# Minibinder replacements across the helical face of a DUF1330 domain-containing protein

## The target and its site

The target is a DUF1330 domain-containing protein from Actinomycetes; the sequence shown may be one domain of it. The binder is an 82-residue minibinder that meets the target through two helices. Every structure and every binding outcome below was computed with a model, and none was measured.

Target sequence: MPAYVIVNFDVLDEVAGAAYAVAAQQSILAYGGHHLIAGPVPEPAEGSWDSAGFAVIEFPDMVTIKTWYDSSEYRRARDIREGKARVSMLFVDGISPGGFSHQAQ

Starting binder sequence: HRLSPEELREARRRERRRERAGSRYVKEQQKRIFREEQERKGLSGEAAERRQRRANRRLDRGFDEFDKKIPEYADEIVDEAQ

This is the structural model for those sequences.
């Protein structure tokens, strides 16, 4: 079942942020990930929200997310953003869109 | 159960289109984020617009280099799912 990386972020150095975006995208695609949401500030309906950036990235499963996060490809991207962005990142297990269904072979 | 040669070619084309569309979307959102961060810092005027144009060019160049590898990445995803 797909799993998701959910990210809140604030870019402190826009040059590093741009470089990170390129390296991160490469690492995500190399591990079969795809952005579902990339970038806009969420519109709060209730409560408060204080991050400028928000992303949701879908991967094939939770094991793949953890492999990607620890990969040399993502480590390179992570090094680019070190000290240059504030990041909160969550990994969330998911279910198929549209709920449970029979899968035909 | 393996895809036929025709089905495999179509799956590769579909995955390449998906990757290109996603890459373009991410790049444009990063341009928007850059502008929003400048605004949060109170930066405006011609200096801010020049910084934005430089950032846009950097993002365009970086994603252009990545986009050259999209066929390889997309094909690998489809082939590994085989």

The site combines a target helix, running from about Glu14 to Gln26, with Leu29 to Tyr31, strand residues such as Phe9, His35 and Ala38 to Pro40, and loop residues including Leu12, Asp13 and Ser51. Much of it is small or nonpolar, with acidic spots at Asp10 and Glu14. In the starting model, binder helix 1 lay along the strands and loops, while binder helix 2 lay along the target helix.

## The aromatic positions of helix 2

The first candidate made one replacement, phenylalanine 63 to glutamate in binder helix 2, and it was predicted to render the binder less sticky toward the target. Binder Phe63 had packed against target Ala21, Val22 and Gln25, whereas the model could not place Glu63 reliably. Probably a charged side chain is a poor substitute for an aromatic ring on this mostly nonpolar patch. The working design stayed unchanged.

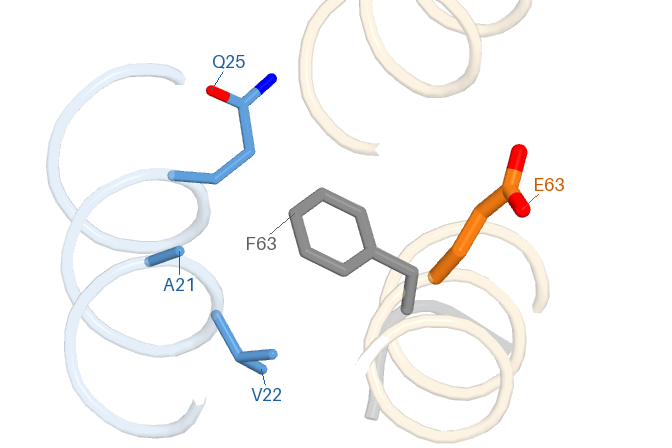
Phenylalanine 63 to glutamate, laid onto the earlier design's pose, with the old side chain gray, the new one orange and target residues Ala21, Val22 and Gln25 blue. The close-ups each come from a single predicted structure, whose polar contacts are dashed; the text counts only contacts that most of the models share.

The next candidate combined glutamate 36 to glycine, arginine 40 to methionine, leucine 59 to lysine and phenylalanine 66 to tryptophan. According to the structural model, the set decreased binding to the target. In the working design, Glu36 only grazed target Val41, Arg40 formed a salt bridge with Asp10 and packed on Ala52, Leu59 packed on Ala18, and Phe66 covered Gln25, Gln26 and Leu29. Losing the positive charge near Asp10 may have contributed, but the four effects cannot be separated. None was kept.

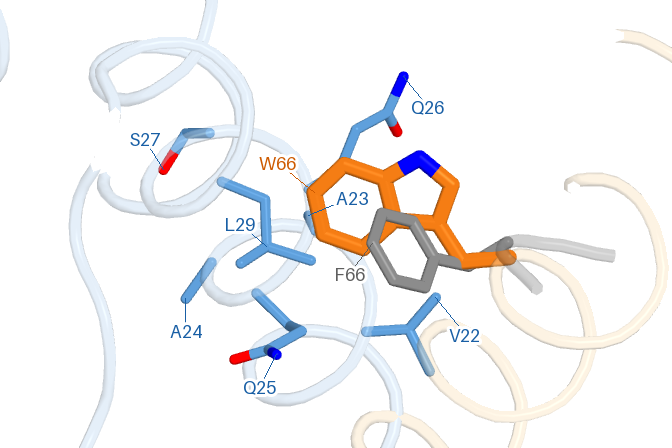
Phenylalanine 66 to tryptophan, laid onto the earlier design's pose, near target residues Val22, Gln25, Gln26 and Leu29.

With glutamate 15 to alanine, glutamine 29 to aspartate, phenylalanine 63 to arginine and phenylalanine 66 to methionine made together, predicted binding went down. Glu15 had no lasting target contact, and Gln29 packed on target Ala38. The other two replacements removed both neighboring rings from the target helix, and one put a charge where Phe63 had met Ala21 and Val22. That charge may have been costly, though the group does not prove it. The working design was retained.

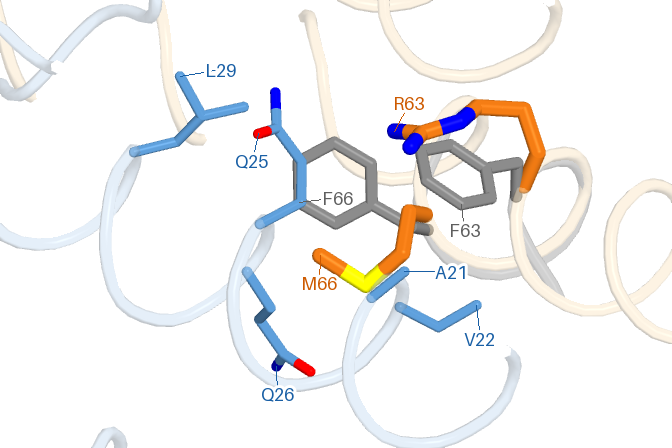
Phenylalanine 63 to arginine and phenylalanine 66 to methionine, laid onto the earlier design's pose, near target residues Ala21, Val22, Gln25, Gln26 and Leu29.

Another candidate carried glycine 22 to asparagine, valine 26 to threonine, phenylalanine 66 to methionine and tyrosine 73 to histidine, and was predicted to be less sticky toward the target. Gly22 had made no steady contact; Val26 had packed on target His35 and Ala38, Phe66 on Gln25, Gln26 and Leu29, and Tyr73 on Ala30. Threonine is more polar than valine, which may suit Ala38 less well, but no single replacement can be blamed. All four were set aside.

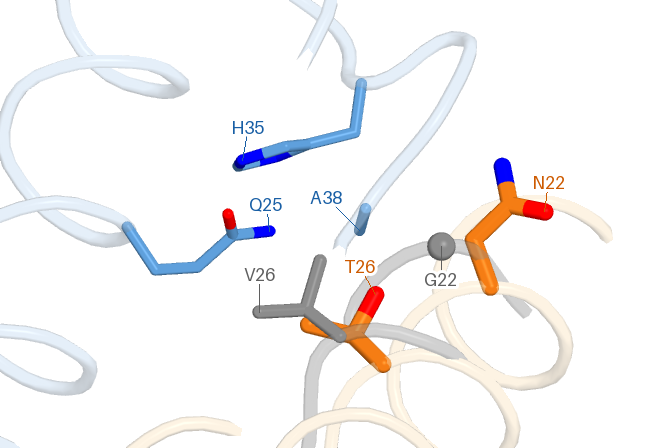
Valine 26 to threonine and glycine 22 to asparagine, laid onto the earlier design's pose, near target residues Gln25, His35 and Ala38.

## Around Glu14, Ala18 and Leu29

The following candidate replaced alanine 55 with phenylalanine in helix 2, and according to the structural model this increased binding to the target. Ala55 had no steady target contact; Phe55 packed on Glu14, Gly17 and Ala18. The larger nonpolar side chain probably covered surface that alanine left open. Elsewhere, binder Ser23 gained a hydrogen bond to Gln25, while Arg18 lost its contacts with His34 and Tyr25 its packing on Ala38. Phe55 was carried forward.

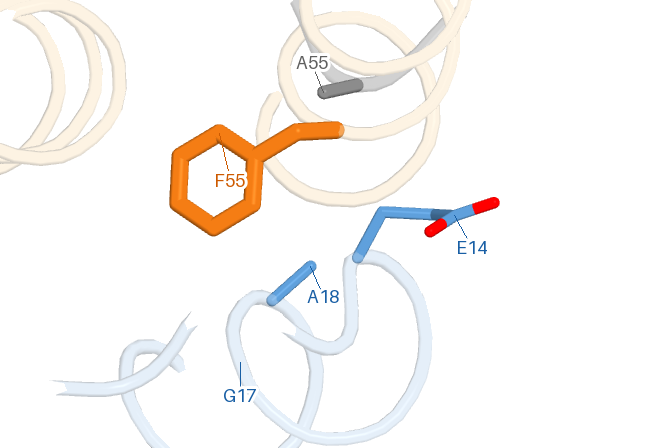
Alanine 55 to phenylalanine, near target residues Glu14, Gly17 and Ala18.

With glutamate 19 changed to tyrosine in helix 1, predicted binding went down sharply. Glu19 had packed on target Leu29 in the starting model but had no steady contact in the current one, and Tyr19 could not be positioned with confidence. The contacts do not explain so large a drop. Glutamate stayed.

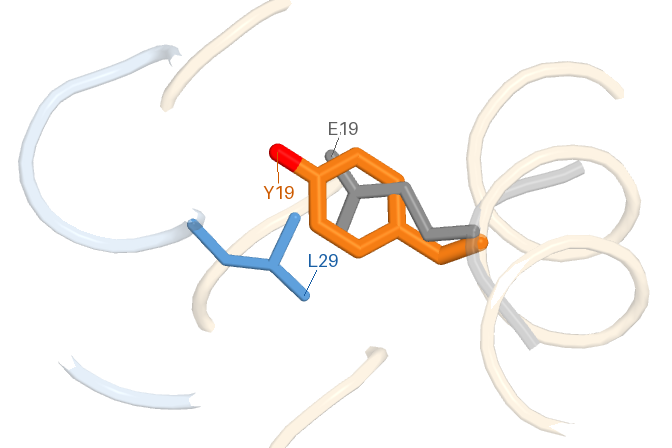
Glutamate 19 to tyrosine, laid onto the earlier design's pose, near target residue Leu29.

Glutamate 37 to lysine, arginine 40 to glutamine, phenylalanine 55 to tyrosine and phenylalanine 63 to tyrosine were then combined, and the set was predicted to render the binder far less sticky toward the target. Glu37 sat near the like charge of target Asp10, yet also packed on Ala52 and hydrogen-bonded to the backbone of Gly53. Arg40 hydrogen-bonded to Ser51, including its backbone. Phe55 and Phe63 lay on the target helix. Adding polar hydroxyls to both rings may have hurt, but the shares are unknown. The working design did not change.

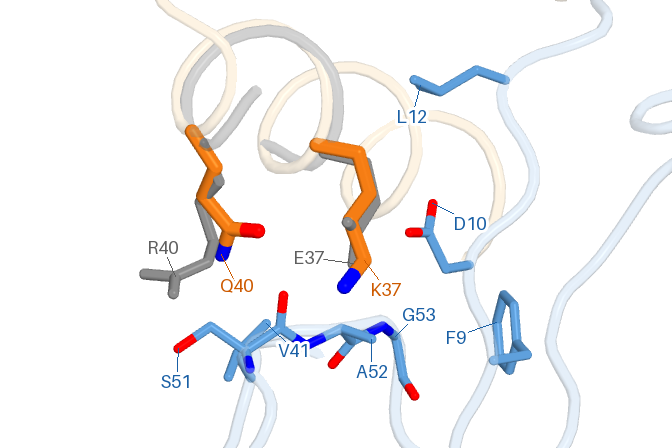
Glutamate 37 to lysine and arginine 40 to glutamine, laid onto the earlier design's pose, near target residues Asp10, Ser51, Ala52 and Gly53.

## Position 66 and the Ser51 loop

Phenylalanine 66 to tryptophan was next made alone, and according to the structural model it decreased binding to the target. Phe66 had packed on Gln25, Gln26 and Leu29; the tryptophan had no dependable placement. Its greater bulk may fit poorly here. Phenylalanine was retained.

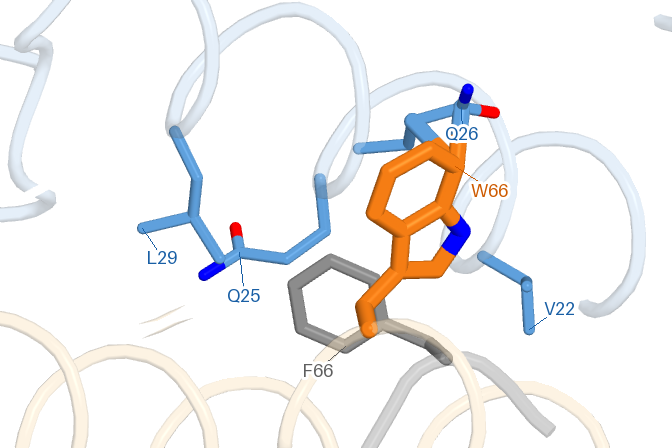
Phenylalanine 66 to tryptophan, near target residues Val22, Gln25, Gln26 and Leu29.

With arginine 40 changed to tyrosine in helix 1, predicted binding went down by a large margin. Arg40 had hydrogen-bonded to target Ser51 and to its backbone, and no trustworthy contacts could be assigned to Tyr40. The loss of a positive charge beside a loop that also contains Asp50 is a plausible cause. Arginine stayed.

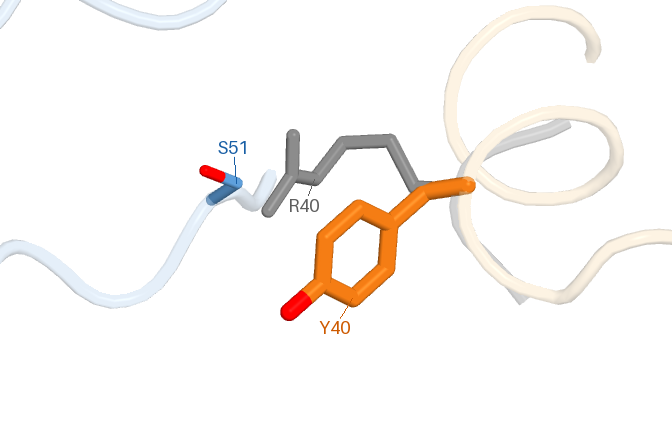
Arginine 40 to tyrosine, laid onto the earlier design's pose, near target residue Ser51.

A further candidate joined phenylalanine 34 to asparagine, lysine 41 to isoleucine, arginine 58 to tyrosine and phenylalanine 63 to isoleucine, and was predicted to be far less sticky toward the target. Phe34 had packed on Leu12 and Glu14, Lys41 had formed a salt bridge with Asp10 and packed on Leu12, Arg58 had packed on Val15, and Phe63 on Val22 and Gln25. Losing the lysine charge opposite Asp10 may have mattered, but the set does not isolate it. All were discarded.

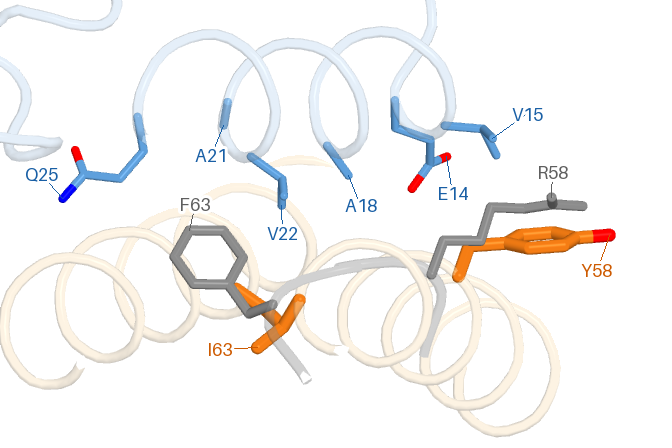
Phenylalanine 63 to isoleucine and arginine 58 to tyrosine, near target residues Val15, Ala18, Val22 and Gln25.

## The middle of helix 1, facing Phe9 and Ala21

Glutamine 30 to tryptophan came next, in helix 1, and according to the structural model it increased binding to the target by a large margin. Gln30 had touched only Ala21, while Trp30 packed on Phe9, Tyr20 and Ala21. A large aromatic side chain probably suits this partly aromatic pocket better than a polar amide. Trp30 joined Phe55 in the working design.

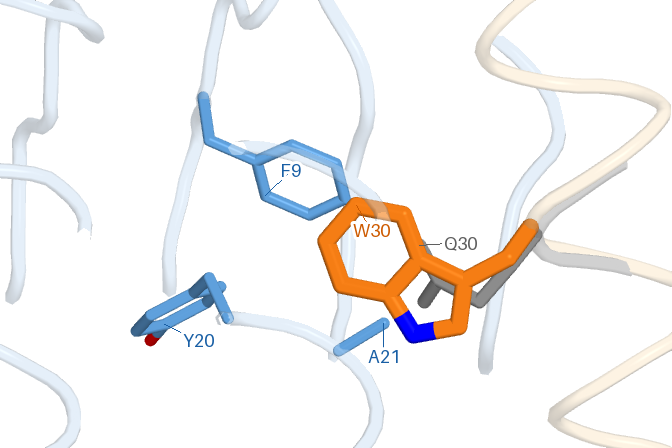
Glutamine 30 to tryptophan, near target residues Phe9, Tyr20 and Ala21.

With tyrosine 25 to tryptophan, glutamine 29 to phenylalanine, tryptophan 30 to valine and arginine 58 to leucine in one candidate, predicted binding went down steeply. Val30 kept Ala21 but lost Phe9 and Tyr20. Phe29 added Phe9 and Gly39 to its Ala38 contact, Trp25 still just grazed Ala38, and Leu58 still packed on Val15. The smaller side chain at position 30 may account for part of the loss, but the others remain confounded with it. The set was rejected.

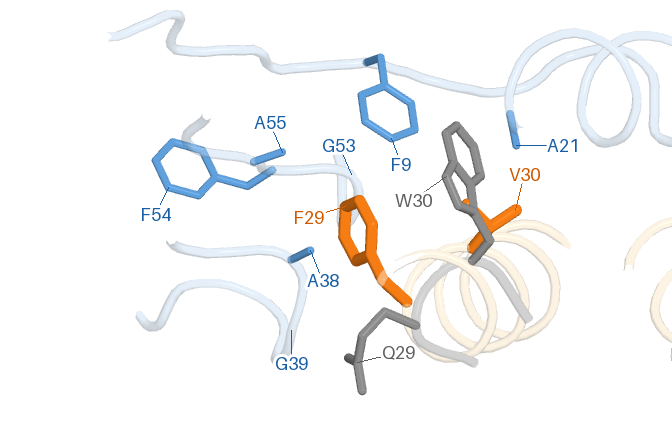
Glutamine 29 to phenylalanine and tryptophan 30 to valine, near target residues Phe9, Ala21, Ala38 and Gly39.

Tryptophan 30 to glutamine, phenylalanine 55 to glutamate, phenylalanine 63 to tyrosine and phenylalanine 66 to tyrosine were combined next, and the candidate was predicted to be much less sticky toward the target. Together these positions had covered Phe9, Tyr20 and much of the target helix from Glu14 to Leu29. Glu55 would also bring a negative charge near Glu14, a likely penalty, though its share is unknown. The working design held.

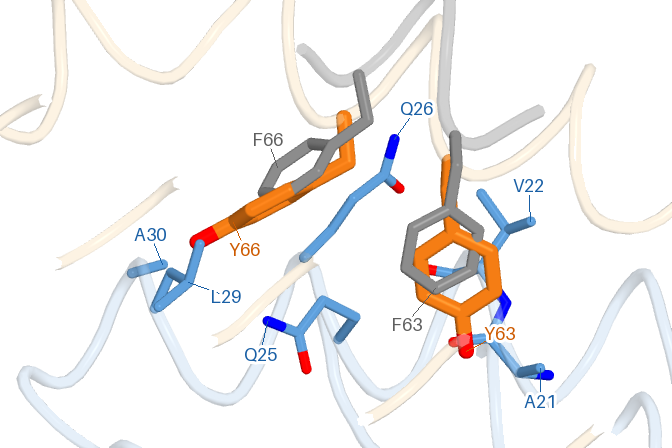
Phenylalanine 66 to tyrosine and phenylalanine 63 to tyrosine, laid onto the earlier design's pose, near target residues Ala21, Val22, Gln25, Gln26 and Leu29.

## The Leu12 to Glu14 loop and the Pro40 edge

Serine 23 to threonine, phenylalanine 34 to arginine, leucine 43 to lysine and arginine 54 to histidine formed the next candidate, and according to the structural model they decreased binding to the target. Thr23 kept the hydrogen bond to Gln25. Arg34 gained a salt bridge with Glu14 but lost packing on Leu12, while His54 lost Arg54's salt bridge with that same glutamate. Leu43 had only brushed Leu12, and Lys43 made no steady contact. One salt bridge may simply have replaced another while nonpolar contact was lost. Nothing was carried forward.

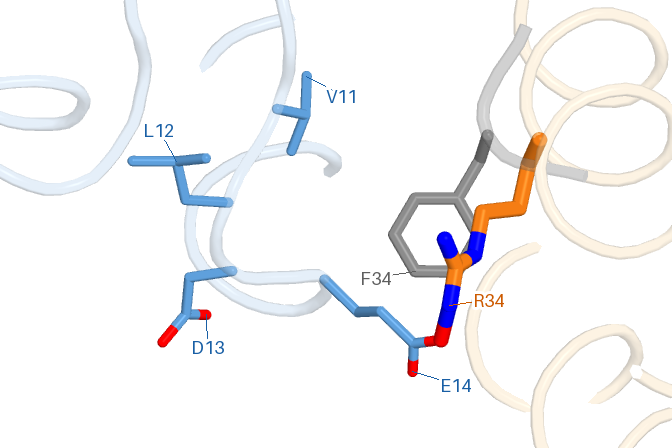
Phenylalanine 34 to arginine, near target residues Val11, Leu12, Asp13 and Glu14.

With arginine 32 changed to phenylalanine in helix 1, predicted binding stayed about where it was. Both side chains packed on target Pro40, which may be why little changed. Small gains elsewhere, including an Arg40 salt bridge with Asp50, brought no clear benefit. Arginine was kept.

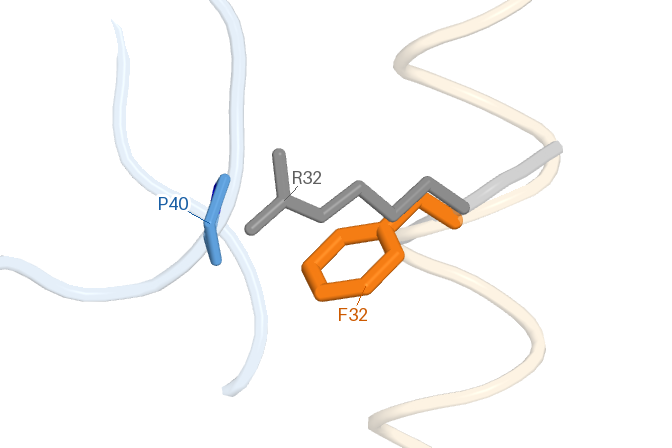
Arginine 32 to phenylalanine, near target residue Pro40.

Another candidate brought together glutamate 37 to tryptophan, arginine 58 to lysine, phenylalanine 66 to leucine and tyrosine 73 to isoleucine, and it was predicted to be far stickier toward the target. Trp37 packed on Val11 and Leu12 and hydrogen-bonded to the backbone of Val11, where Glu37 had faced the like charge of Asp10. Lys58 made weaker contact than Arg58, Leu66 kept Gln25 and Gln26 but lost Leu29, and Ile73 moved from Ala30 to Leu29. Relief of the charge clash is a reasonable inference, but the gain belongs to the group. All four were adopted.

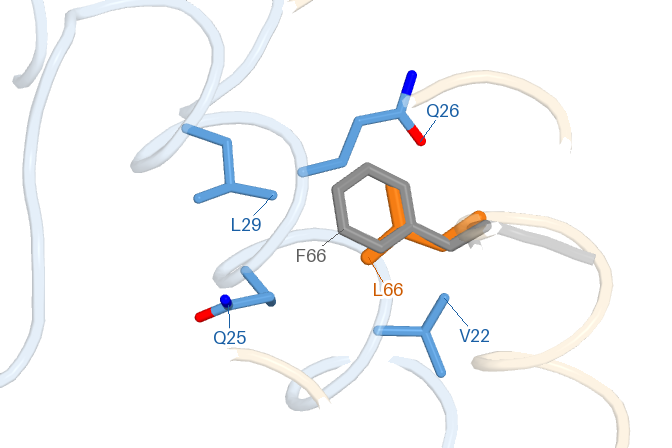
Phenylalanine 66 to leucine, near target residues Val22, Gln25, Gln26 and Leu29.

## The final design

This last working design was the best overall, predicted to bind far better than the start. It carries Trp30, Trp37, Phe55, Lys58, Leu66 and Ile73.

Final binder sequence: HRLSPEELREARRRERRRERAGSRYVKEQWKRIFREWQERKGLSGEAAERRQRRFNRKLDRGFDELDKKIPEIADEIVDEAQ

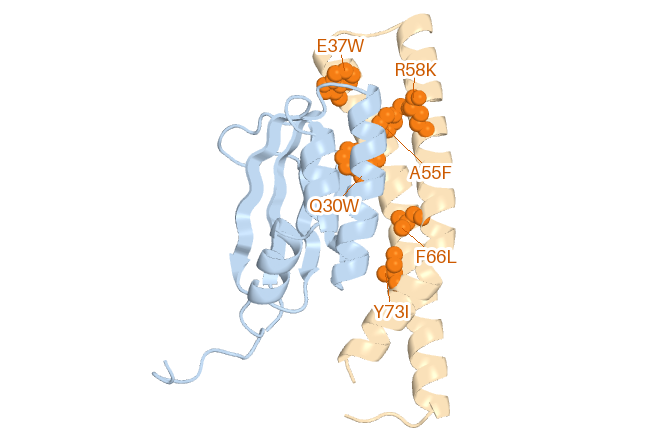
The whole final complex, with the target pale blue, the binder pale orange and the side chains that differ from the start shown as orange spheres.

## What this target wants from a binder

The predictions favor broad nonpolar cover with charges kept at the rim. The clearest single lessons are at positions 30 and 55: a tryptophan facing Phe9, Tyr20 and Ala21, and a phenylalanine near Ala18. Position 63 favors phenylalanine over Ala21, Val22 and Gln25; glutamate alone was predicted to be worse, and arginine, tyrosine and isoleucine appeared only in losing groups. Position 66 seems to want a nonpolar side chain smaller than tryptophan. Leucine there came with a gain, but its own share is unknown.

Arg40 should be kept near Ser51, since tyrosine alone was predicted to cost a great deal. Arg51 and Arg54 suit acidic Glu14, and Lys41 suited Asp10 in earlier models, though no replacement tested any of these three alone. Tryptophan 37 and isoleucine 73 look promising on Leu12 and Leu29, but only as part of a group. Position 32 appears tolerant, while Glu19 is best left alone, for reasons the contacts do not show. The main things to avoid are acidic side chains on the target helix or near Asp10, and the loss of large nonpolar side chains from the center.